# Fitting a nanobody to a strand edge and its neighboring helices

An exposed strand edge poses a double chemical problem. Its backbone offers hydrogen bonds with strict geometry, while the surface around it, here a mix of prolines, leucines and charged residues, calls for matching side chains. Our target, a bacterial antibiotic biosynthesis monooxygenase, presents such a site. Every structure and binding outcome we discuss is computed, and none is measured.

The target sequence: MAIRVGLLVTIEAKPTKGDEVASFLESAQKLVEQEPATVTWYAVRLGPTSFGIFDTFGDDEGRQAHLSGAVAEALGKAAPDLLAAPPEIRPVEVLATTTRR

The starting nanobody: QVQLVESGGGLVQAGGSLRLSCAASRYISSNRVMAWFRRAPGKEREFVAAIRLSDGTTYYADSVKGRFTISRDHAKNTVSLQMNSLRPEDTAVYYCAILGYYGFWLILGDDDYWGQGTRVTVSA

This is the structural model for those sequences.
Amino acid sequence: MAIRVGLLVTIEAKPTKGDEVASFLESAQKLVEQEPATVTWYAVRLGPTSFGIFDTFGDDEGRQAHLSGAVAEALGKAAPDLLAAPPEIRPVEVLATTTRR
Amino acid sequence: QVQLVESGGGLVQAGGSLRLSCAASRYISSNRVMAWFRRAPGKEREFVAAIRLSDGTTYYADSVKGRFTISRDHAKNTVSLQMNSLRPEDTAVYYCAILGYYGFWLILGDDDYWGQGTRVTVSA
Repeated sequence: MAIRVGLLVTIEAKPTKGDEVASFLESAQKLVEQEPATVTWYAVRLGPTSFGIFDTFGDDEGRQAHLSGAVAEALGKAAPDLLAAPPEIRPVEVLATTTRR
Repeated sequence: QVQLVESGGGLVQAGGSLRLSCAASRYISSNRVMAWFRRAPGKEREFVAAIRLSDGTTYYADSVKGRFTISRDHAKNTVSLQMNSLRPEDTAVYYCAILGYYGFWLILGDDDYWGQGTRVTVSA
């Protein structure tokens, strides 16, 4: 499946919840693996309380399915306890990608 | 094609109050959110508050919850931010924005609109 579009996501944890958000994101991998339209998914830690996600899809339909999927739902339920602000999502066009085995 | 004009910034002592306003140049679709962000010197932009235009649901950053109130004048294309119990840490340029949303997510994209900002300075 050709990668065409993605999401850049930024997440800010509450001051004392950085490690809990990190653990949440690590556990979310299994939910993402069950999403047939999500081609790649990276969760990254940018600082003690700052995190990012970059994920990719073949088209807008797959991207929308992710936004309404289990990971997004679980994060929404956890957000009041874990996050300092609503997550911010930027839809993007993927211009280039590479893969090595 | 939509212009946002912020007003109400200024200098205020800690513990004081200020009310910011943001006027949009035309009607804003109810499927959008109007939001306030701020940028302090040497820091990244941060979310402050938002109001969903479809149902009036409000969101606040933890750092301002209980002190700031966002509201919309339903008869006008205007959103306001009442800022009470101001602290020196609230010193920043405050920006009004019109964004998309999905559920609780703020969607940033090419069809966003941003104001030029209004400066708020809170002296100790």

Numbering runs sequentially along each chain, without an antibody scheme. In the binder's CDR3 loop, Leu106 and Leu108 form backbone hydrogen bonds along the target's Pro87 to Ile89 segment, while Tyr102, Phe104 and Trp105 reach the helices. Elsewhere, binder Phe47 and Tyr59 rest on target Pro86, and binder Arg45 and Asp62 form salt bridges with target Glu88 and Lys14, respectively.

Mutations are always in the binder. Each design is built on, and compared with, the best so far, which we call the parent.

## 1. Trp105→Phe and Leu108→Pro

Trp105 lies against target Ala72, Leu75, Pro87 and Ile89. Leu108 touches target Glu88 and Arg90 and bonds to the Ile89 backbone. This design is predicted to bind far worse, and no reliable pose emerges. Proline has no backbone NH, so disrupted strand pairing is a plausible cause.

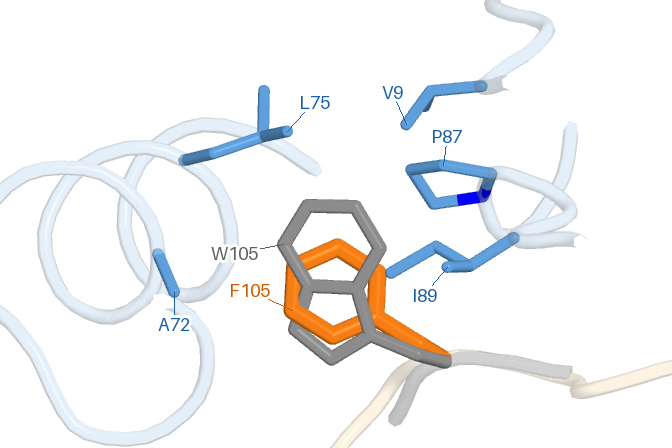
Trp105→Phe, with the old side chain gray, the new one orange, and target Val9, Ala72, Leu75, Pro87 and Ile89 blue. Throughout, dashed lines are the polar contacts of just the one model drawn; some don't hold up in repeat predictions, and the text doesn't count them.

## 2. Leu106→Arg and Ile107→Leu

Leu106 covers target Pro86 and pairs with the backbone of Pro87 and Ile89, while Ile107 meets target Pro91. The pair scores far below the parent and cannot be placed with confidence. A long, charged arginine may suit the proline surface poorly, though either mutation could be responsible.

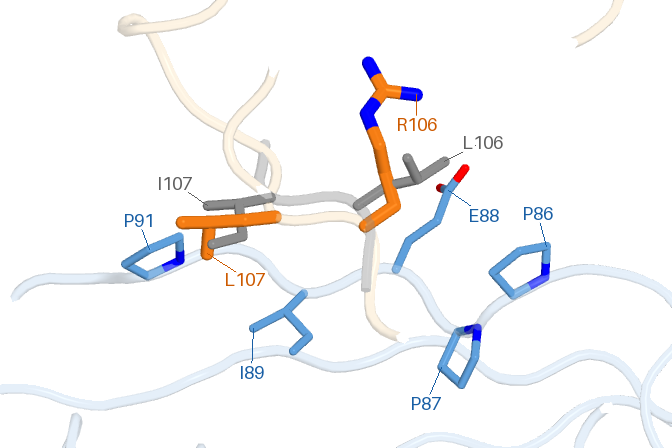
Leu106→Arg and Ile107→Leu beside target Pro86 through Ile89 and Pro91.

## 3. Tyr102→Phe and Leu108→Phe

Tyr102 rests on the target helix at Leu67 and Ser68, and Leu108 on the target strand at Glu88 and Arg90. The design ranks worse. Its pose is uncertain, so contacts cannot tell us whether the missing hydroxyl or the added ring matters.

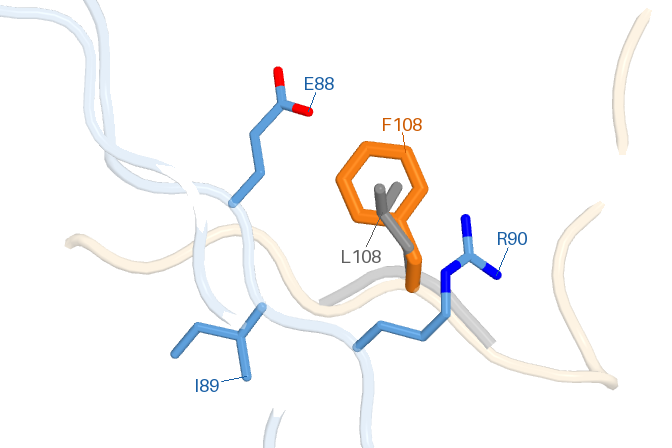
Leu108→Phe with target Glu88, Ile89 and Arg90.

## 4. Phe104→Asp and Trp105→Phe

Phe104 touches target Leu75, Gly76, Ala79 and Pro87, sharing Leu75 and Pro87 with Trp105. Predicted binding is far stronger, and this becomes the parent.

Asp104 only grazes target Pro86. Phe105 keeps the tryptophan's partners and adds target Gly76, while Ile107 gains target Ile89. Perhaps one compact ring settles into this nonpolar patch better than two bulky neighbors, but we cannot credit either mutation alone.

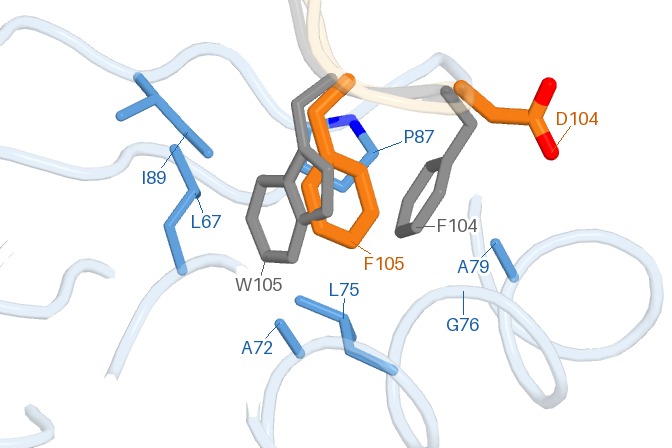
Phe104→Asp and Trp105→Phe near target Ala72, Leu75, Gly76, Ala79, Pro87 and Ile89.

## 5. Leu106→Val and Ile107→Val

In the new parent, Leu106 contacts target Pro86 and Glu88, and Ile107 contacts target Ile89 and Pro91. The calculation strongly disfavors this design. The backbone bonds survive, but Val106 loses its packing, Val107 keeps only Pro91, and Leu108 leaves Glu88. Shorter side chains probably leave gaps that a new hydrogen bond from Tyr102 to target Ser68 cannot offset.

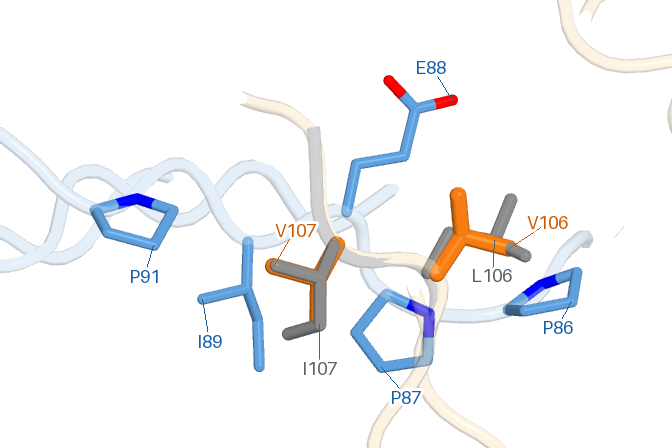
Leu106→Val and Ile107→Val along target Pro86 through Ile89 and Pro91.

## 6. Asp104→Tyr and Leu108→Tyr

Asp104 hardly reaches target Pro86, whereas Leu108 spans target Glu88 and Arg90. The design ranks about level with the parent, which we keep. Tyr104 lies on target Ala79, Pro86 and Pro87, and Tyr108 adds a hydrogen bond to Glu88. However, binder Arg45 loses its salt bridge and binder Tyr59 leaves Pro86, so gains and losses may cancel.

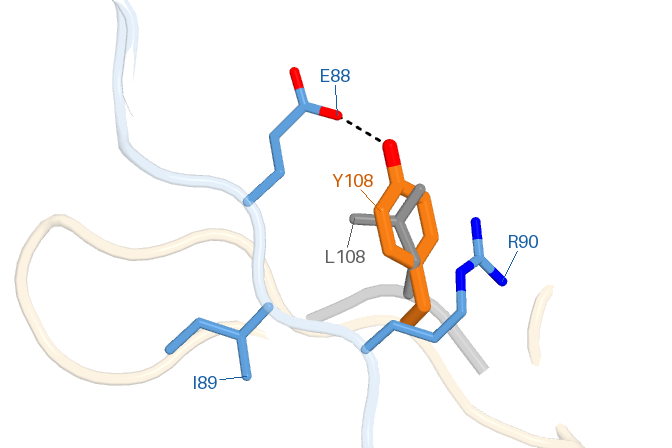
Leu108→Tyr beside target Glu88, Ile89 and Arg90.

## 7. Asp104→Gly and Leu108→Ile

Again we replace the aspartate near target Pro86 and the leucine over target Glu88 and Arg90. Predicted binding is weaker. Gly104 skims target Pro86 and Pro87, and Ile108 loses Glu88. Binder Asp110 gains target Pro91, but binder Tyr59 and Phe105 lose target Pro86 and Gly76, respectively. Glycine's flexibility may loosen the loop.

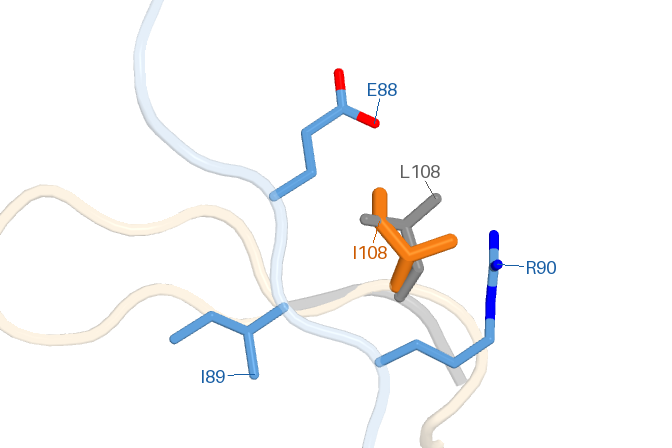
Leu108→Ile with target Glu88, Ile89 and Arg90.

## 8. Phe105→Met and Leu108→Pro

Phe105 sits among target Ala72, Leu75, Gly76, Pro87 and Ile89, and Leu108 pairs with the Ile89 backbone. The result ranks far worse, with no dependable pose. As in design 1, proline may break the pairing, and removing the aromatic ring could add to the cost.

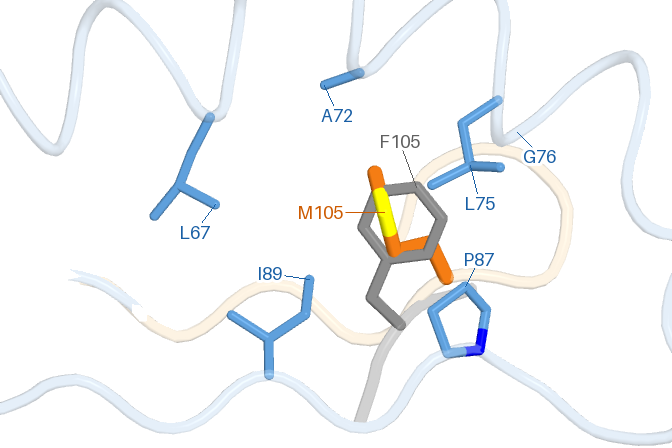
Phe105→Met amid target Leu67, Ala72, Leu75, Gly76, Pro87 and Ile89.

## 9. Tyr102→Asn and Phe105→Leu

Tyr102 covers target Leu67 and Ser68, while Phe105 bridges the target's helix and strand. This design scores below the parent. Asn102 retains only Leu67, and Leu105 loses target Gly76 while keeping its other neighbors. Both smaller side chains seem to cover the helical surface less fully.

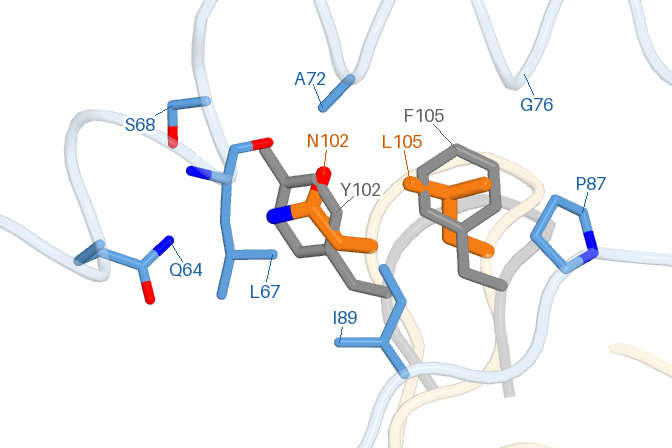
Tyr102→Asn and Phe105→Leu near target Leu67, Ser68, Ala72, Gly76, Pro87 and Ile89.

## 10. Tyr59→Glu and Phe105→His

Tyr59, in CDR2, leans on target Pro86, and Phe105 occupies the patch around target Leu75 and Ile89. Predicted binding is far weaker, and the pose is unresolved. Both mutations bring polar groups to nonpolar surfaces, where shedding water would probably go unrewarded.

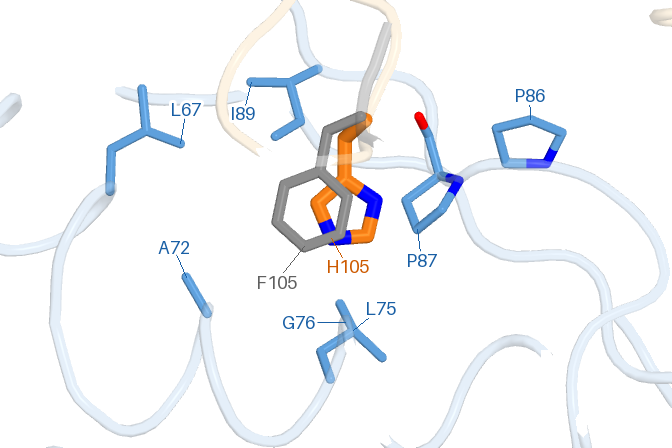
Phe105→His, laid onto the parent's pose, with target Ala72, Leu75, Gly76, Pro87 and Ile89.

## 11. Tyr102→Met and Leu106→Met

Tyr102 touches target Leu67 and Ser68, and Leu106 touches target Pro86 and Glu88. The design is heavily disfavored by the calculation. Met102 merely brushes target Gln64 and Leu67. Met106 gives up Pro86 and the backbone bond to target Pro87. Flexible methionines may lack the shapes these surfaces need, despite being hydrophobic.

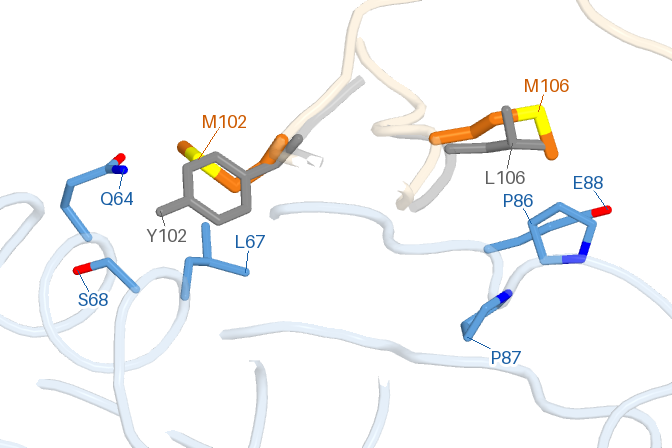
Tyr102→Met and Leu106→Met with target Gln64, Leu67, Ser68 and Pro86 through Glu88.

## 12. Leu106→Trp and Ile107→Leu

Leu106 lies over target Pro86 and Glu88, and Ile107 over target Ile89 and Pro91. This pair ranks far worse. Trp106 preserves the leucine's contacts, but Leu107 loses Pro91 and binder Tyr59 loses Pro86. The large indole may crowd Tyr59, and moving the branch point at 107 may spoil the fit there.

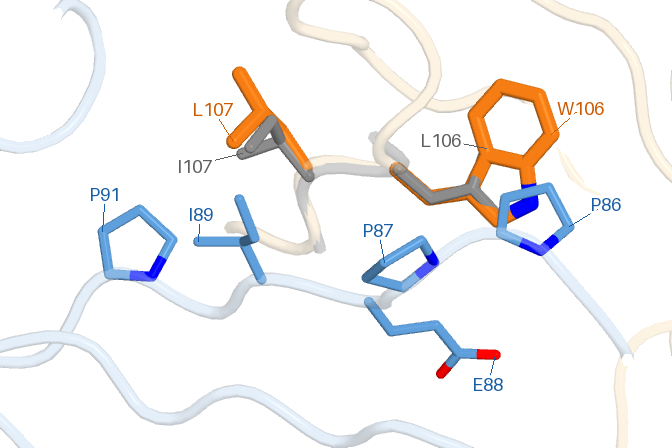
Leu106→Trp and Ile107→Leu beside target Pro86 through Ile89 and Pro91.

## 13. Phe105→Tyr and Leu108→Val

Phe105 nestles against target Leu75 and its neighbors, while Leu108 reaches target Glu88 and Arg90. The design scores far below the parent and yields no trustworthy pose. A hydroxyl may be unwelcome in the nonpolar patch, or valine may be too short.

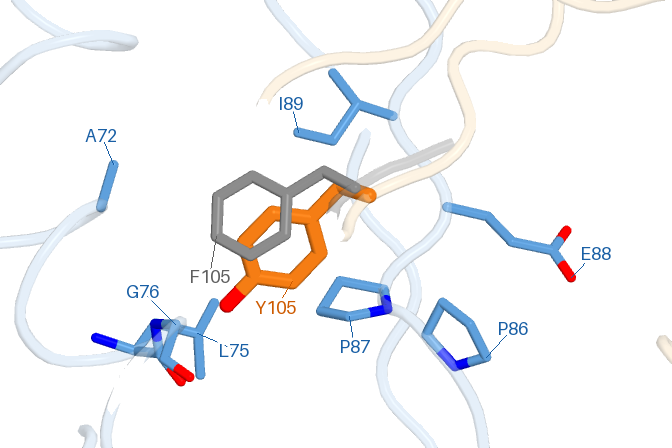
Phe105→Tyr, laid onto the parent's pose, with target Ala72, Leu75, Gly76 and Pro86 through Ile89.

## 14. Ile28→Val and Val33→Ile

Both residues belong to CDR1, and neither touches the target consistently. The design is predicted to bind better and becomes the parent. The new side chains also make no lasting target contact, and the salt bridge from binder Arg45 to target Glu88 disappears. The contacts do not explain the gain, though altered packing within the nanobody is possible.

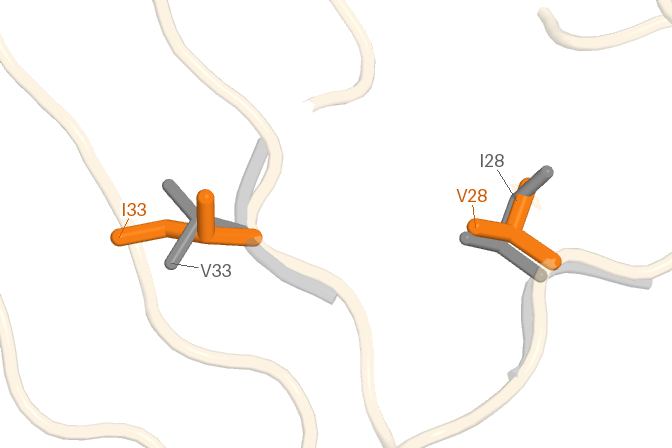
Ile28→Val and Val33→Ile, with no target residue near enough to draw.

## 15. Tyr102→Phe and Phe105→Met

Tyr102 meets target Leu67 and Ser68, and Phe105 meets target Ala72, Leu75, Gly76, Pro87 and Ile89. Predicted binding is much weaker. Phe102 keeps both partners, but Met105 holds only Pro87 and Ile89. Losing the helix at 105 looks the likelier cause, although the hydroxyl at 102 may also matter.

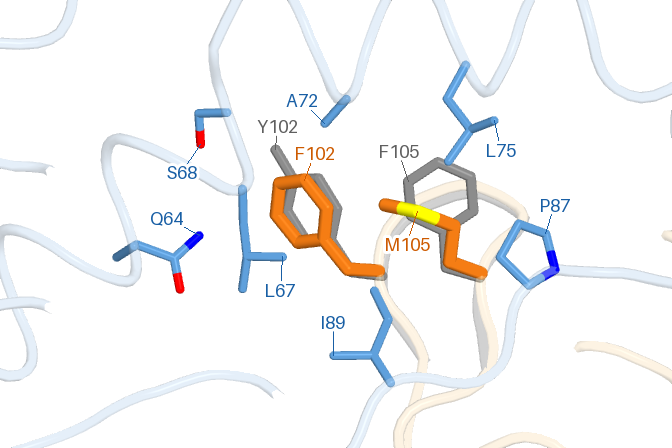
Tyr102→Phe and Phe105→Met near target Leu67, Ser68, Ala72, Leu75, Pro87 and Ile89.

## 16. Gly56→Asp and Leu108→Ile

Gly56, in CDR2, has no regular target partner, while Leu108 lies along target Glu88 to Arg90. The design ranks far worse. Asp56 finds no partner either, and Ile108 loses its packing and backbone bond, just grazing target Pro91. Since Ile108 keeps that bond in design 7, the aspartate may be shifting the pose indirectly.

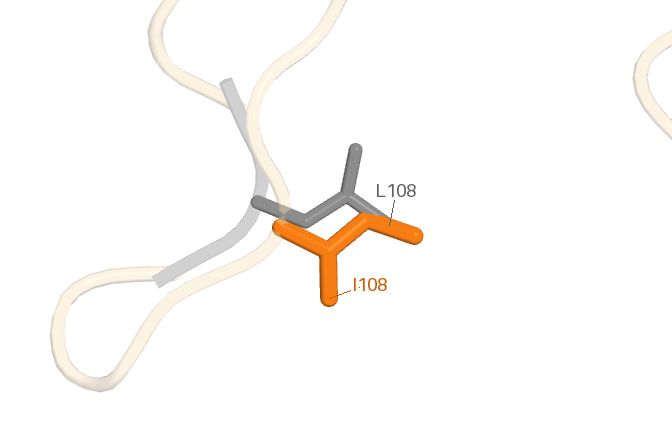
Leu108→Ile, with the parent laid onto the new pose and no target residue near enough to draw.

## 17. Leu53→Gly and Leu108→Ile

Leu53, also in CDR2, makes no persistent target contact, and Leu108 covers target Glu88 and Arg90. The calculation disfavors this design. Gly53 remains out of steady contact. Ile108 keeps Arg90 and its backbone bond but loses Glu88, which regains its salt bridge with binder Arg45. Thinner packing or a looser CDR2 could explain the decline.

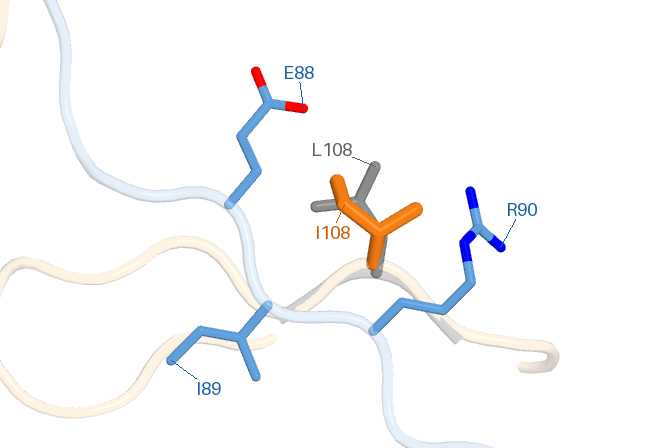
Leu108→Ile next to target Glu88, Ile89 and Arg90.

## 18. Leu108→Ile and Asp112→Ser

Leu108 rests on target Glu88 and Arg90, while Asp112, in CDR3, has no stable target contact. Predicted binding is essentially unchanged, and the parent stays. Ile108 reproduces the leucine's contacts, Ser112 adds none, and binder Phe37 gains Glu88. Isoleucine thus seems tolerable, which casts suspicion on its companion mutations in earlier designs.

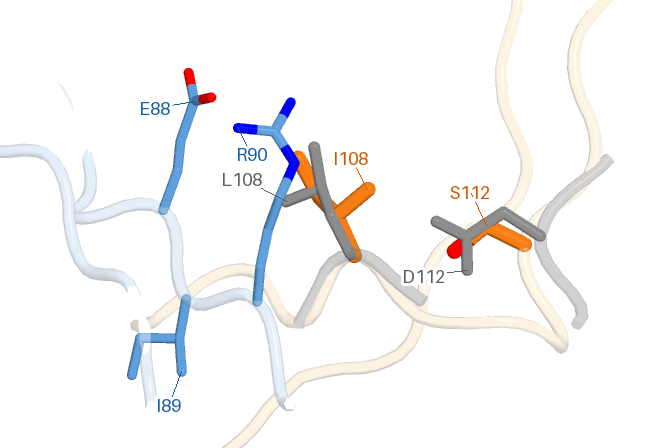
Leu108→Ile and Asp112→Ser with target Glu88, Ile89 and Arg90.

## 19. Leu106→Ile and Leu108→Phe

Both leucines touch target Glu88, with Leu106 also on target Pro86 and Leu108 on target Arg90. The design scores below the parent. The backbone bonds persist and Phe108 keeps its predecessor's contacts, but Ile106 loses Glu88. Branching nearer the backbone may fit less well at 106, though the ring at 108 could contribute.

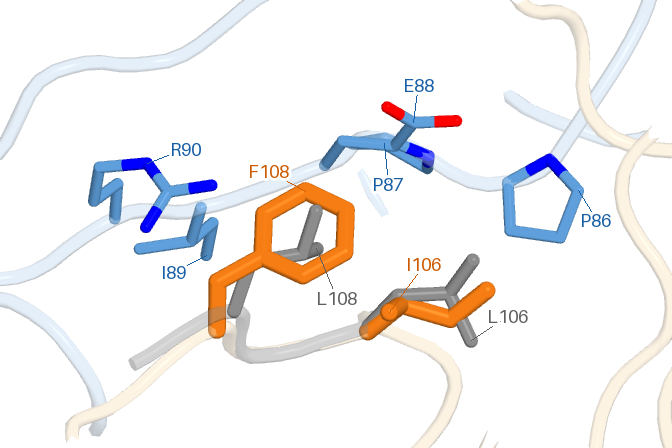
Leu106→Ile and Leu108→Phe along target Pro86 through Arg90.

## What the predictions favor at this site

The best overall is design 14, which carries Ile28→Val, Val33→Ile, Phe104→Asp and Trp105→Phe. It ranks far better than the start, and its interface is modelled with confidence.

Its sequence: QVQLVESGGGLVQAGGSLRLSCAASRYVSSNRIMAWFRRAPGKEREFVAAIRLSDGTTYYADSVKGRFTISRDHAKNTVSLQMNSLRPEDTAVYYCAILGYYGDFLILGDDDYWGQGTRVTVSA

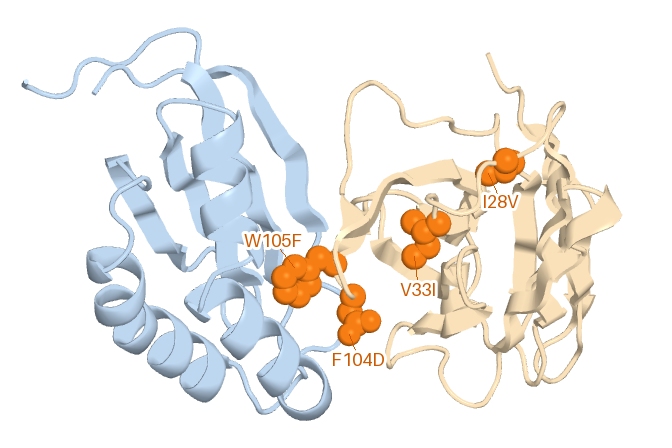
The whole final complex, with the target pale blue, the binder pale orange, and side chains that differ from the start as orange spheres.

The predictions favor a CDR3 that pairs its backbone with target Pro87 and Ile89 and covers that edge with closely fitting hydrophobic side chains. Binder Leu106 lies over target Pro86 and Glu88, binder Ile107 over Ile89 and Pro91, and binder Leu108 over Glu88 and Arg90. Position 108 accepts isoleucine or tyrosine in some combinations.

Toward the helices, the preferred binder residues are aromatic: Phe105 in the patch around target Leu75, and Tyr102 on target Leu67 and Ser68. Position 104 needs no large hydrophobic group. Binder Phe47 and Tyr59 support the interface at target Pro86, and binder Asp62 pairs with target Lys14. The binder's Arg45 salt bridge appears dispensable, as that arginine ends up near the like charge of target Arg90. Val28 and Ile33 together seem to help indirectly.

The calculation disfavors designs with proline at 108, polar or nonaromatic replacements for Phe105, or any tested replacement at 102, 106 or 107. Because the mutations come in pairs, these individual preferences remain inferences. The safest reading is to preserve both the backbone pairing and the shapes of the side chains around it.